# Side-chain swaps in a minibinder against a plasmid stabilization system protein

The target, a plasmid stabilization system protein or one domain of it, has this sequence: MVEIIWTELALSDLNDIAEYIALENVVAAKQLVQTVFTKVERLADFPESGRVPPELEHLNYREVVVSPCRVFYKYDDAKVRILFVMRAERDLRRLMLTKQ

The starting design is a 73-residue minibinder: SIEEEMEEVEEESEELIEAYAELGVPAPGTILMDVLIGGFRNRLGDPKIHLKPGKSIARFQRKQLKKVKKAQQ

Predicted structure:
């Protein structure tokens, strides 16, 4: 089992995205957060399951995508460090439309 | 026990939220914490899935509170 460590920046990023979505749809915001935590916890068993982000090729980053979030991490020394979270604008629009 | 540890996380977060309110600012991470506590209470999977992130969020709230206090000095 690999230790999962959330950095302060990653939690702040996720919080900002969740609060933005919650202005329109609290249920969607909570559902997104639940999915992010669930998928990130799977990295304890499968730390190399994330894809290599093309813009960070050769820099030893991996990502888990939970629309509209791209969750970036590194894996070394039996630790997965969740480093930061970015939005994918196209996926945010789809998320809001499906909650109608 | 895991149940006791999760209760401690929830209590710490509630205390931190009150401390933020005394400074006139909303606490960060309340949506995140609500999701983890709710998942734990509704037995959504292994209870350990919620505990580790919950501790991380409480730590995040505690660290950000220190920054807010310093900024107001």
């Amino acid at each position: 089992m690999v230790e999962i460590i959330w950095t302060e920046l990653a939690l702040s990023d996720l919080n900002d995205i969740a609060e933005y979505i919650a202005l329109e749809n609290v249920v969607a915001a909570k559902q997104l957060v639940q999915t992010v935590f669930t998928k990130v916890e799977r990295l304890a068993d499968f730390p190399e399951s994330g894809r290599v982000p093309p813009e960070l090729e050769h820099l030893n980053y991996r990502e888990v995508v939970v629309s509209p979030c791209r969750v970036f991490y590194k894996y070394d020394d039996a630790k997965v460090r969740i480093l930061f979270v970015m939005r994918a604008e196209r996926d945010l629009r789809r998320l809001m439309l499906t909650k109608q | 026990s895991i149940e006791e540890e999760m209760e401690e996380v929830e209590e710490e977060s509630e205390e931190l939220i009150e401390a933020y309110a005394e400074l006139g600012v909303p606490a960060p991470g309340t949506i995140l914490m609500d999701v983890l506590i709710g998942g734990f209470r509704n037995r959504l999977g292994d209870p350990k899935i919620h505990l580790k992130p919950g501790k991380s969020i409480a730590r995040f709230q505690r660290k950000q509170l220190k920054k807010v206090k310093k900024a107001q000095q």

The site is largely helical, with nonpolar target residues L14, A18, V33 and F37 among polar ones such as N15, K30, Q34 and E41. The binder meets it with I31, L32, V35 and L36 from helix 2, with I49, P53 and F60 from helix 3, and with the loop residue G29.

All structures here are predicted, and every change in binding is computed from them rather than measured. Each round alters the parent sequence, meaning the best design so far.

## Round 1: G29A and I49N

Binder G29 forms a backbone hydrogen bond to target N15, and I49 rests against target E41. With both swaps, the variant greatly underperforms the parent sequence in silico. No reliable complex emerges, so contacts cannot show which swap is responsible.

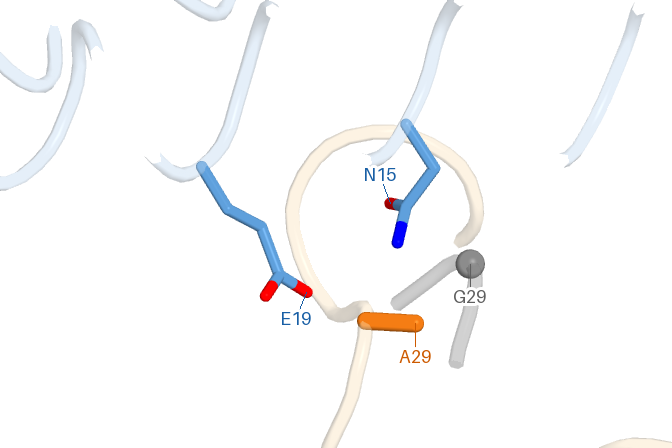
G29A beside target N15 and E19, with the old residue in gray, the new in orange and the target's residues in blue. Dashes in these pictures mark polar contacts in a single prediction; some don't hold up in repeat predictions, and the text doesn't count them.

## Round 2: D34Y and Q64Y

D34, in binder helix 2, grazes target K30, while Q64 in helix 3 has no lasting partner. The pair is predicted to diminish binding sharply. The binder's placement becomes uncertain; losing a negative charge near K30 is one possible cause.

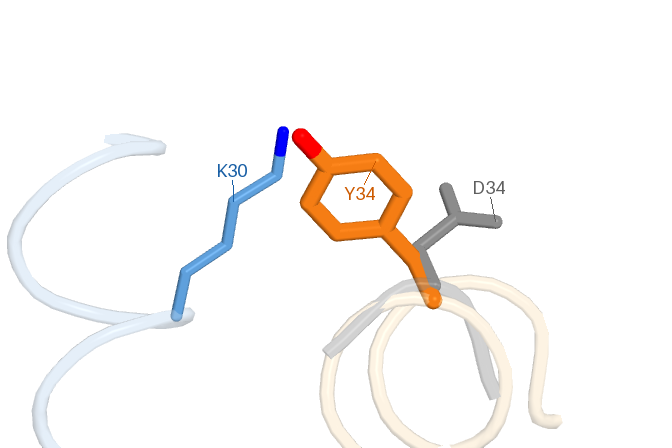
D34Y beside target K30.

## Round 3: L36A and G39M

Both swaps fall in binder helix 2, where L36 lies against target F37 and G39 just reaches target Q34. The variant outperforms the parent sequence by a wide margin in silico and replaces it.

A36 only brushes F37, but M39 spreads across target Q34, F37 and T38. Methionine plausibly covers surface that glycine leaves bare, and it also favors a helix, although the two swaps are not tested separately.

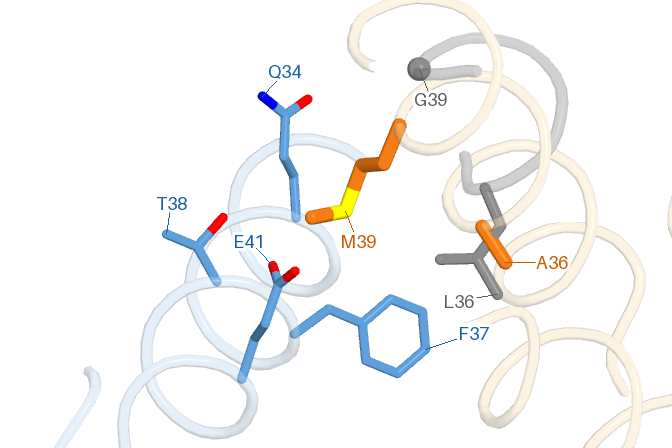
G39M and L36A with target Q34, F37, T38 and E41.

## Round 4: D34L

In the current parent sequence, binder D34 forms a salt bridge with target K30. Leucine here is predicted to diminish binding. L34 finds no steady partner, and a new hydrogen bond from binder Q64 to target E8 apparently cannot make up for the lost charge pair.

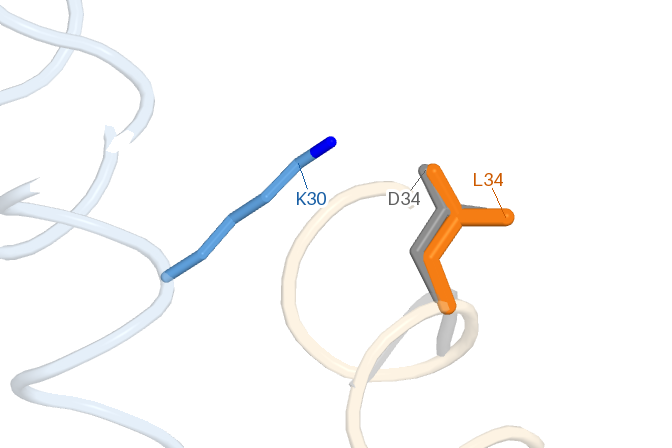
D34L beside target K30.

## Round 5: A36I and K55R

Binder A36 lightly touches target F37, and K55 in helix 3 makes no consistent contact. This variant underperforms heavily in silico and cannot be placed with confidence. Isoleucine branches close to the backbone and may fit this helical position poorly, but K55R could also contribute.

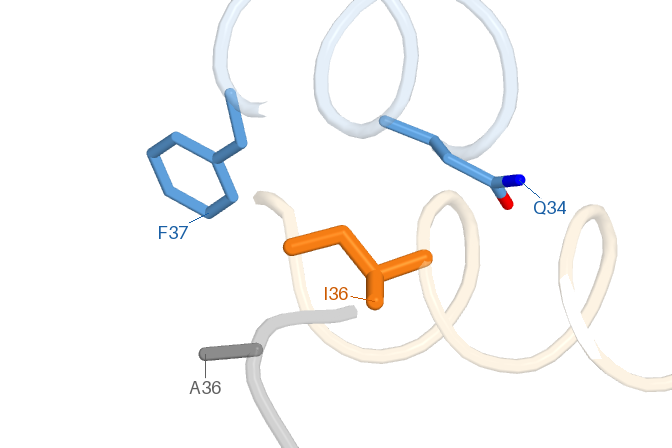
A36I near target Q34 and F37, with the variant laid onto the parent's pose.

## Round 6: L32Y and Q64D

Binder L32 nestles among target L14, N15, V33 and F37, while Q64 skims target E8. Together the swaps are predicted to diminish binding greatly, and no dependable pose results. Tyrosine may be too large for the leucine's niche, and aspartate may repel E8.

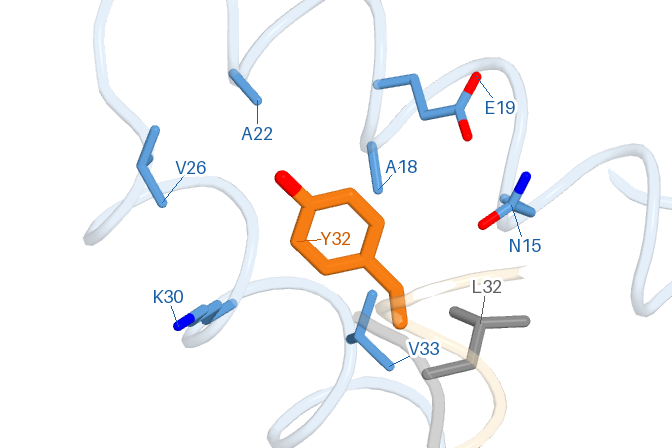
L32Y with target N15, A18, E19, A22, V26, K30 and V33.

## Round 7: K48A and K52L

These lysines of binder helix 3 make glancing contacts, K48 with target M1 and E41, and K52 with target E3 and I4. The variant markedly underperforms in silico, with no trustworthy interface to inspect. Both lysines lie near glutamates, so their charge may matter more than their light contact suggests.

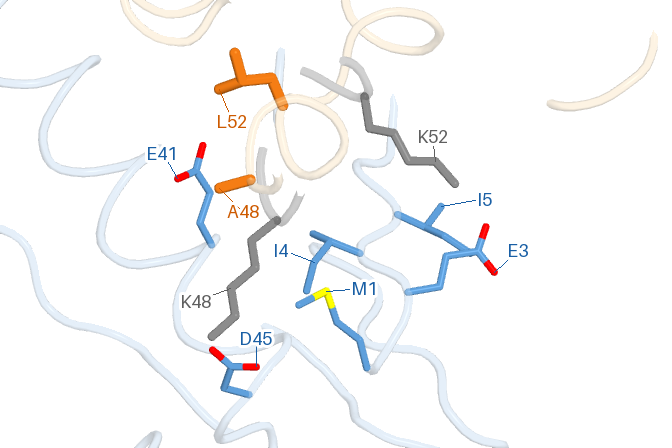
K52L and K48A with target M1, E3, I4, I5, E41 and D45.

## Round 8: P28T

P28, in the loop before binder helix 2, sits at the fringe of target N15 and E19. Threonine is predicted to diminish binding steeply. The pose is too uncertain to explain why, though proline's rigid ring may hold the loop in a useful shape.

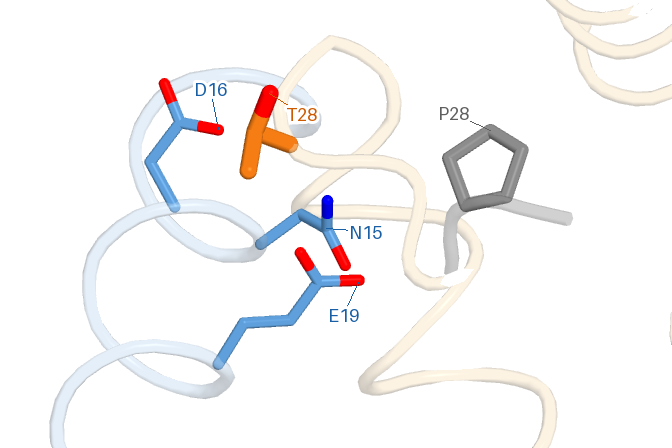
P28T near target N15, D16 and E19, with the variant laid onto the parent's pose.

## Round 9: L32V and K52R

Binder L32 contacts target L14, N15, V33 and F37, and K52 grazes target E3 and I4. The variant underperforms the parent sequence by a large margin in silico.

V32 keeps the same neighbors, and R52 leans on E3. Elsewhere, binder I31 gains a backbone hydrogen bond to target N15 and I57 shifts from target F37 to L11, while M39 loses target T38 and K67 loses its salt bridge to target E8. The shorter valine may make the binder settle differently, but arginine's share is unknown.

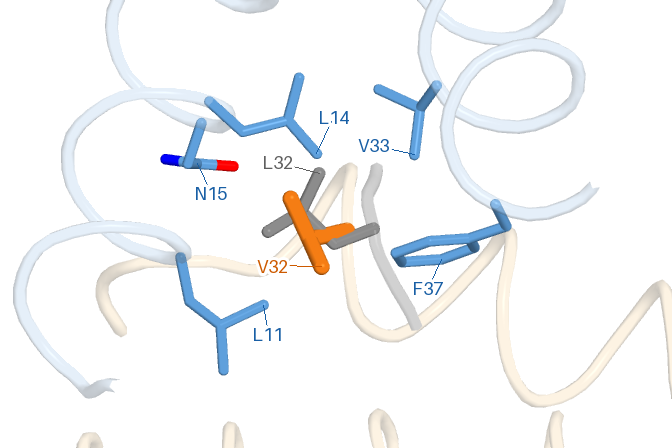
L32V among target L11, L14, N15, V33 and F37.

## Round 10: A36L and R43G

Binder A36 brushes target F37, and the loop residue R43 forms a salt bridge with target E41. The pair is predicted to boost binding, and both swaps pass into the parent sequence.

The restored L36 presses on F37, while G43 has no stable contact. Binder P53 gains target W6, although M39, I57 and K67 lose target T38, F37 and E8, respectively. Fuller coverage of F37, a more flexible loop, or both may outweigh the losses.

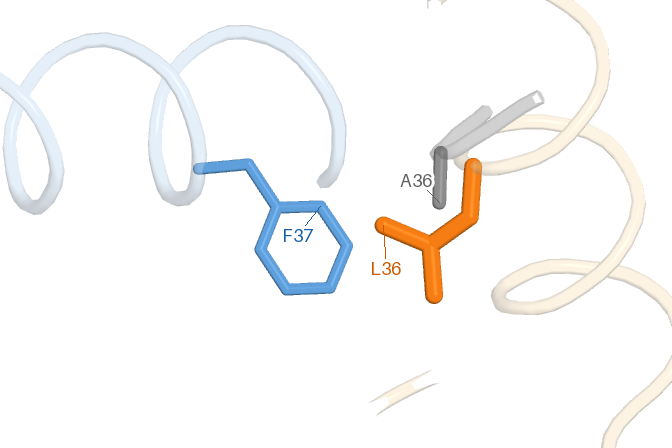
A36L beside target F37.

## Round 11: G29A and I49N

Binder G29 now lightly touches target N15 and E19, and I49 rests on target I4 and E41. In this background the pair underperforms in silico, less severely than in round 1.

A29 makes a backbone hydrogen bond to N15, and N49 hydrogen-bonds to E41 but loses I4. The new bonds may not repay the lost nonpolar contact, or the loop may prefer glycine.

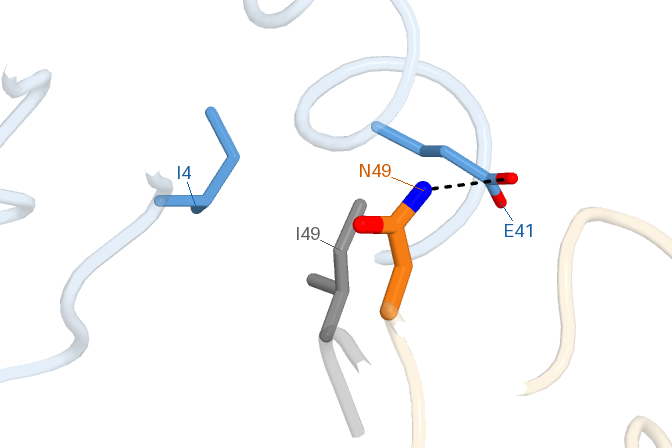
I49N with target I4 and E41.

## Round 12: G45R and S56H

G45, in a binder loop, just reaches target E41, and S56 in helix 3 skims target L11. The swaps are predicted to diminish binding.

R45 lies against E41 and forms a salt bridge with target D45, H56 meets target E8 and L11, and M39 regains target T38. However, binder I31 loses target E19 and V35 loses target F37, suggesting that the additions disturb the seating of helix 2.

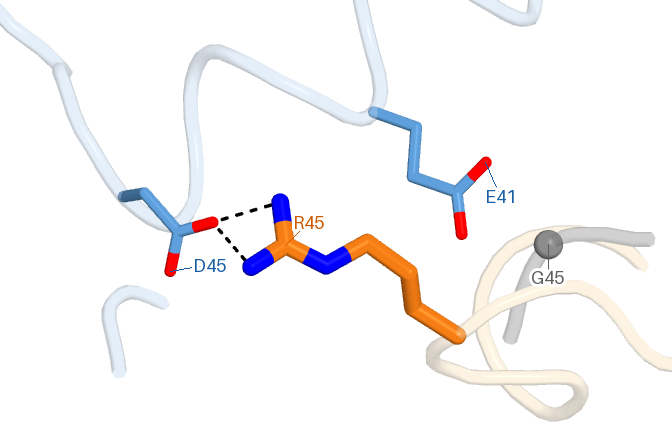
G45R with target E41 and D45, the old binder laid onto the new pose.

## Round 13: V35G and H50M

Binder V35 sits against target K30, V33, Q34 and F37, while H50 in helix 3 grazes target F37 and E41. The variant underperforms in silico.

G35 offers only a backbone hydrogen bond to Q34, and M50 rests on E41. Binder M39, I49 and I57 gain contacts, while I31 loses target E19. Removing valine's packing is a likely cost, though the pairing leaves this unproven.

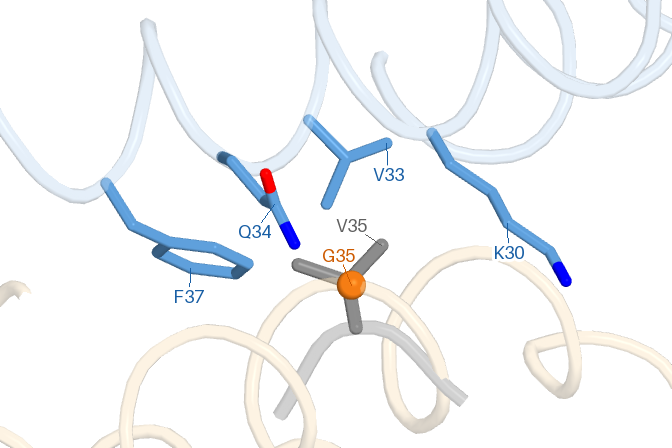
V35G with target K30, V33, Q34 and F37.

## Round 14: G29P and D46E

In the binder's loops, G29 brushes target N15 and E19, and D46 has a backbone hydrogen bond with target E41, close to its like charge. The pair is predicted to diminish binding drastically, and no convincing complex forms. Proline may forbid the loop's preferred shape, or the longer glutamate may increase repulsion.

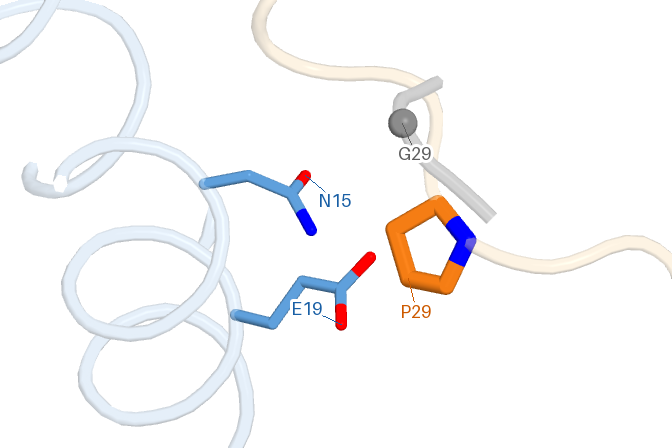
G29P near target N15 and E19, with the variant laid onto the parent's pose.

## Round 15: P53L

P53, within binder helix 3, contacts target W6 and L11. The leucine variant outperforms in silico and becomes the parent sequence.

L53 lies against target W6 and F37, and binder L32 regains F37. Leucine suits these aromatic neighbors, but the benefit may come chiefly from relieving the helix of a proline.

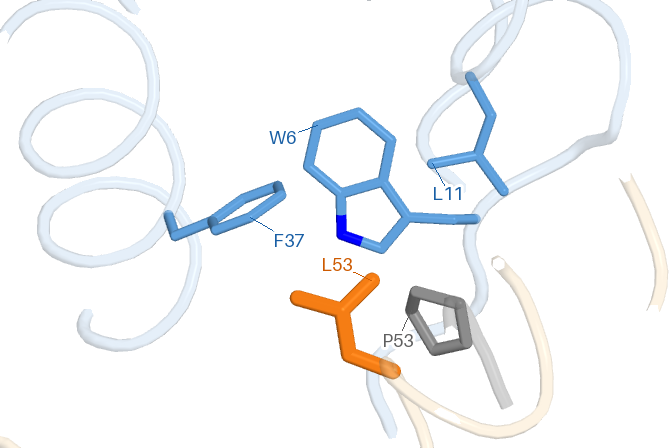
P53L with target W6, L11 and F37.

## Round 16: K52Y and L53E

Binder K52 now forms a salt bridge with target E3, and L53 touches target W6 and F37. These swaps are predicted to diminish binding strongly.

Y52 moves to target T7, and E53 scarcely reaches W6. Binder K63 loses target E8, although L32 gains target L11. Breaking a charge pair and placing an acid beside aromatic rings could both be costly.

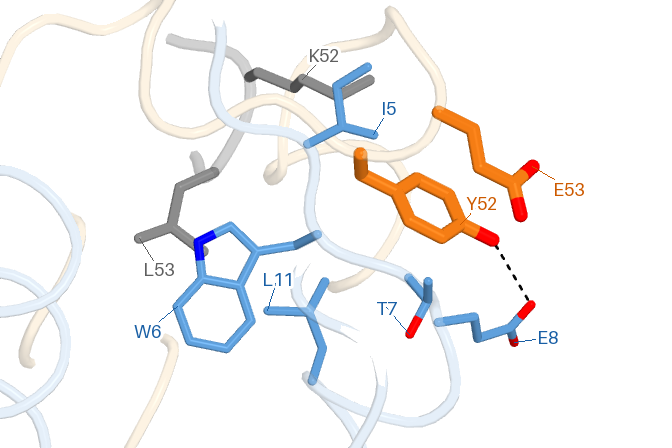
K52Y and L53E with target I5, W6, T7, E8 and L11, the old binder laid onto the new pose.

## Round 17: I49Q and F60Y

Binder I49 leans on target E41, and F60 covers target L11, S12 and N15. The variant performs about the same in silico, so the parent sequence stays.

Both new residues keep those partners, and Y60 adds a hydrogen bond to N15. Binder L44 and Q64 also gain target Q34 and E8, respectively. New polar contacts may do little more than replace bonds to water.

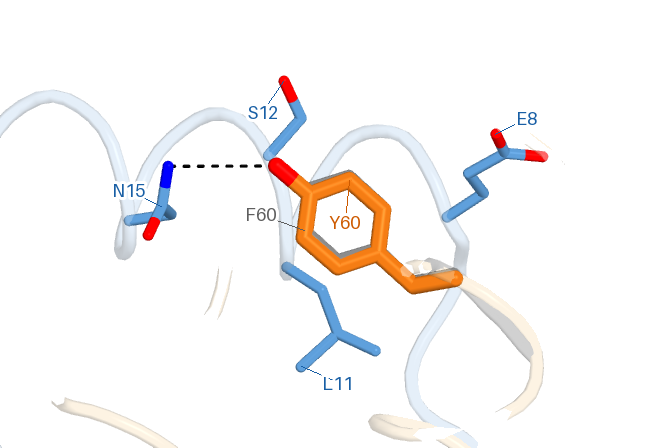
F60Y with target E8, L11, S12 and N15.

## Round 18: L53N

Binder L53 rests against target W6 and F37. Asparagine is predicted to leave binding essentially unchanged and is not carried forward.

N53 only grazes target I4 and W6, and binder L32 loses F37. Since this costs so little, the gain in round 15 probably owes more to removing proline than to leucine's packing.

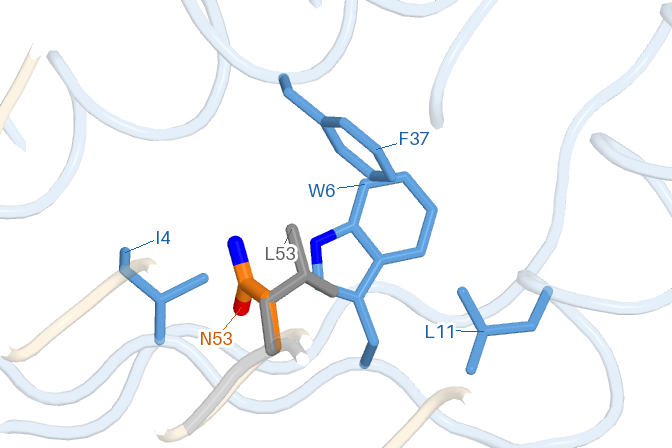
L53N with target I4, W6, L11 and F37.

## Round 19: K63N

K63, in binder helix 3, lies against target E8. The variant roughly matches the parent sequence in silico and is not adopted. N63 keeps the contact and hydrogen-bonds to E8, while binder L32 gains target L11 and L44 gains target Q34. A neutral polar residue seems to serve as well as lysine here.

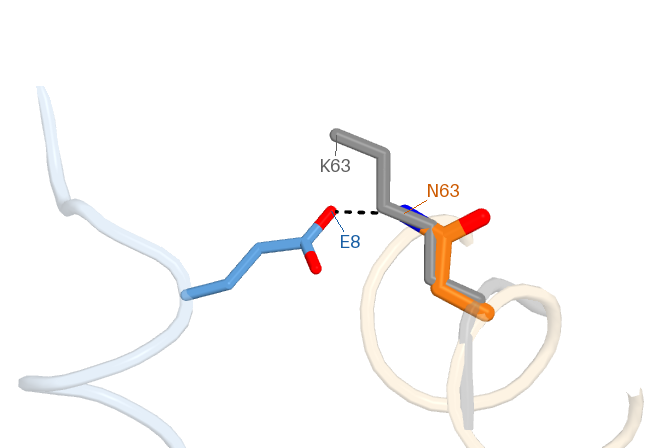
K63N beside target E8.

## What the target wants from a binder

The best design overall comes from round 15: SIEEEMEEVEEESEELIEAYAELGVPAPGTILMDVLIGMFRNGLGDPKIHLKLGKSIARFQRKQLKKVKKAQQ

It differs from the start by G39M, R43G and P53L. It far outperforms the start in silico, and its interface is predicted with confidence.

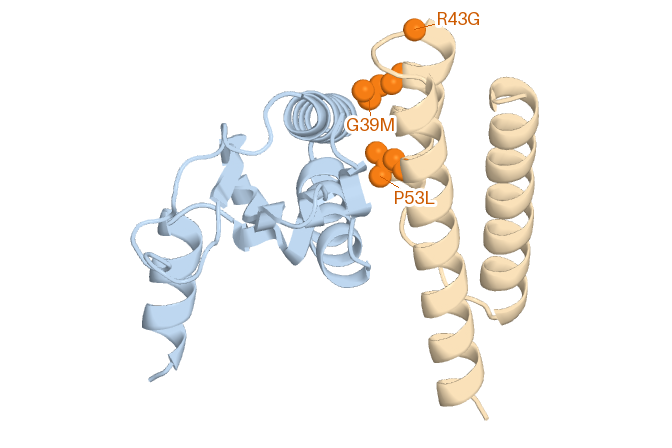
The final complex, with the target in pale blue, the binder in pale orange and side chains that differ from the start as orange spheres.

The predictions favor a nonpolar face on binder helix 2. L32, V35, L36 and M39 gather around target F37 and its neighbors, while I31 covers target A18 and E19. Variants that resize L32, strip V35 or put isoleucine at 36 all lose ground, although each carries a second swap. Single swaps support keeping binder D34 near target K30 and proline at 28. Glycine is the safer choice at 29.

On helix 3, the predictions favor positive charges facing the target's acids, with binder K52 paired to target E3 and K67 to target E8. Binder I57 and an aromatic residue at 60 cover target L11, while I49 and the loop residue D46 meet target E41. Position 53 does well with leucine or asparagine, and 63 with lysine or asparagine.

The predictions argue against proline at binder position 53, probably against an acid there, and against removing K48 and K52 together. They give little reward for extra polar contacts, especially when helix 2 loses packing in exchange.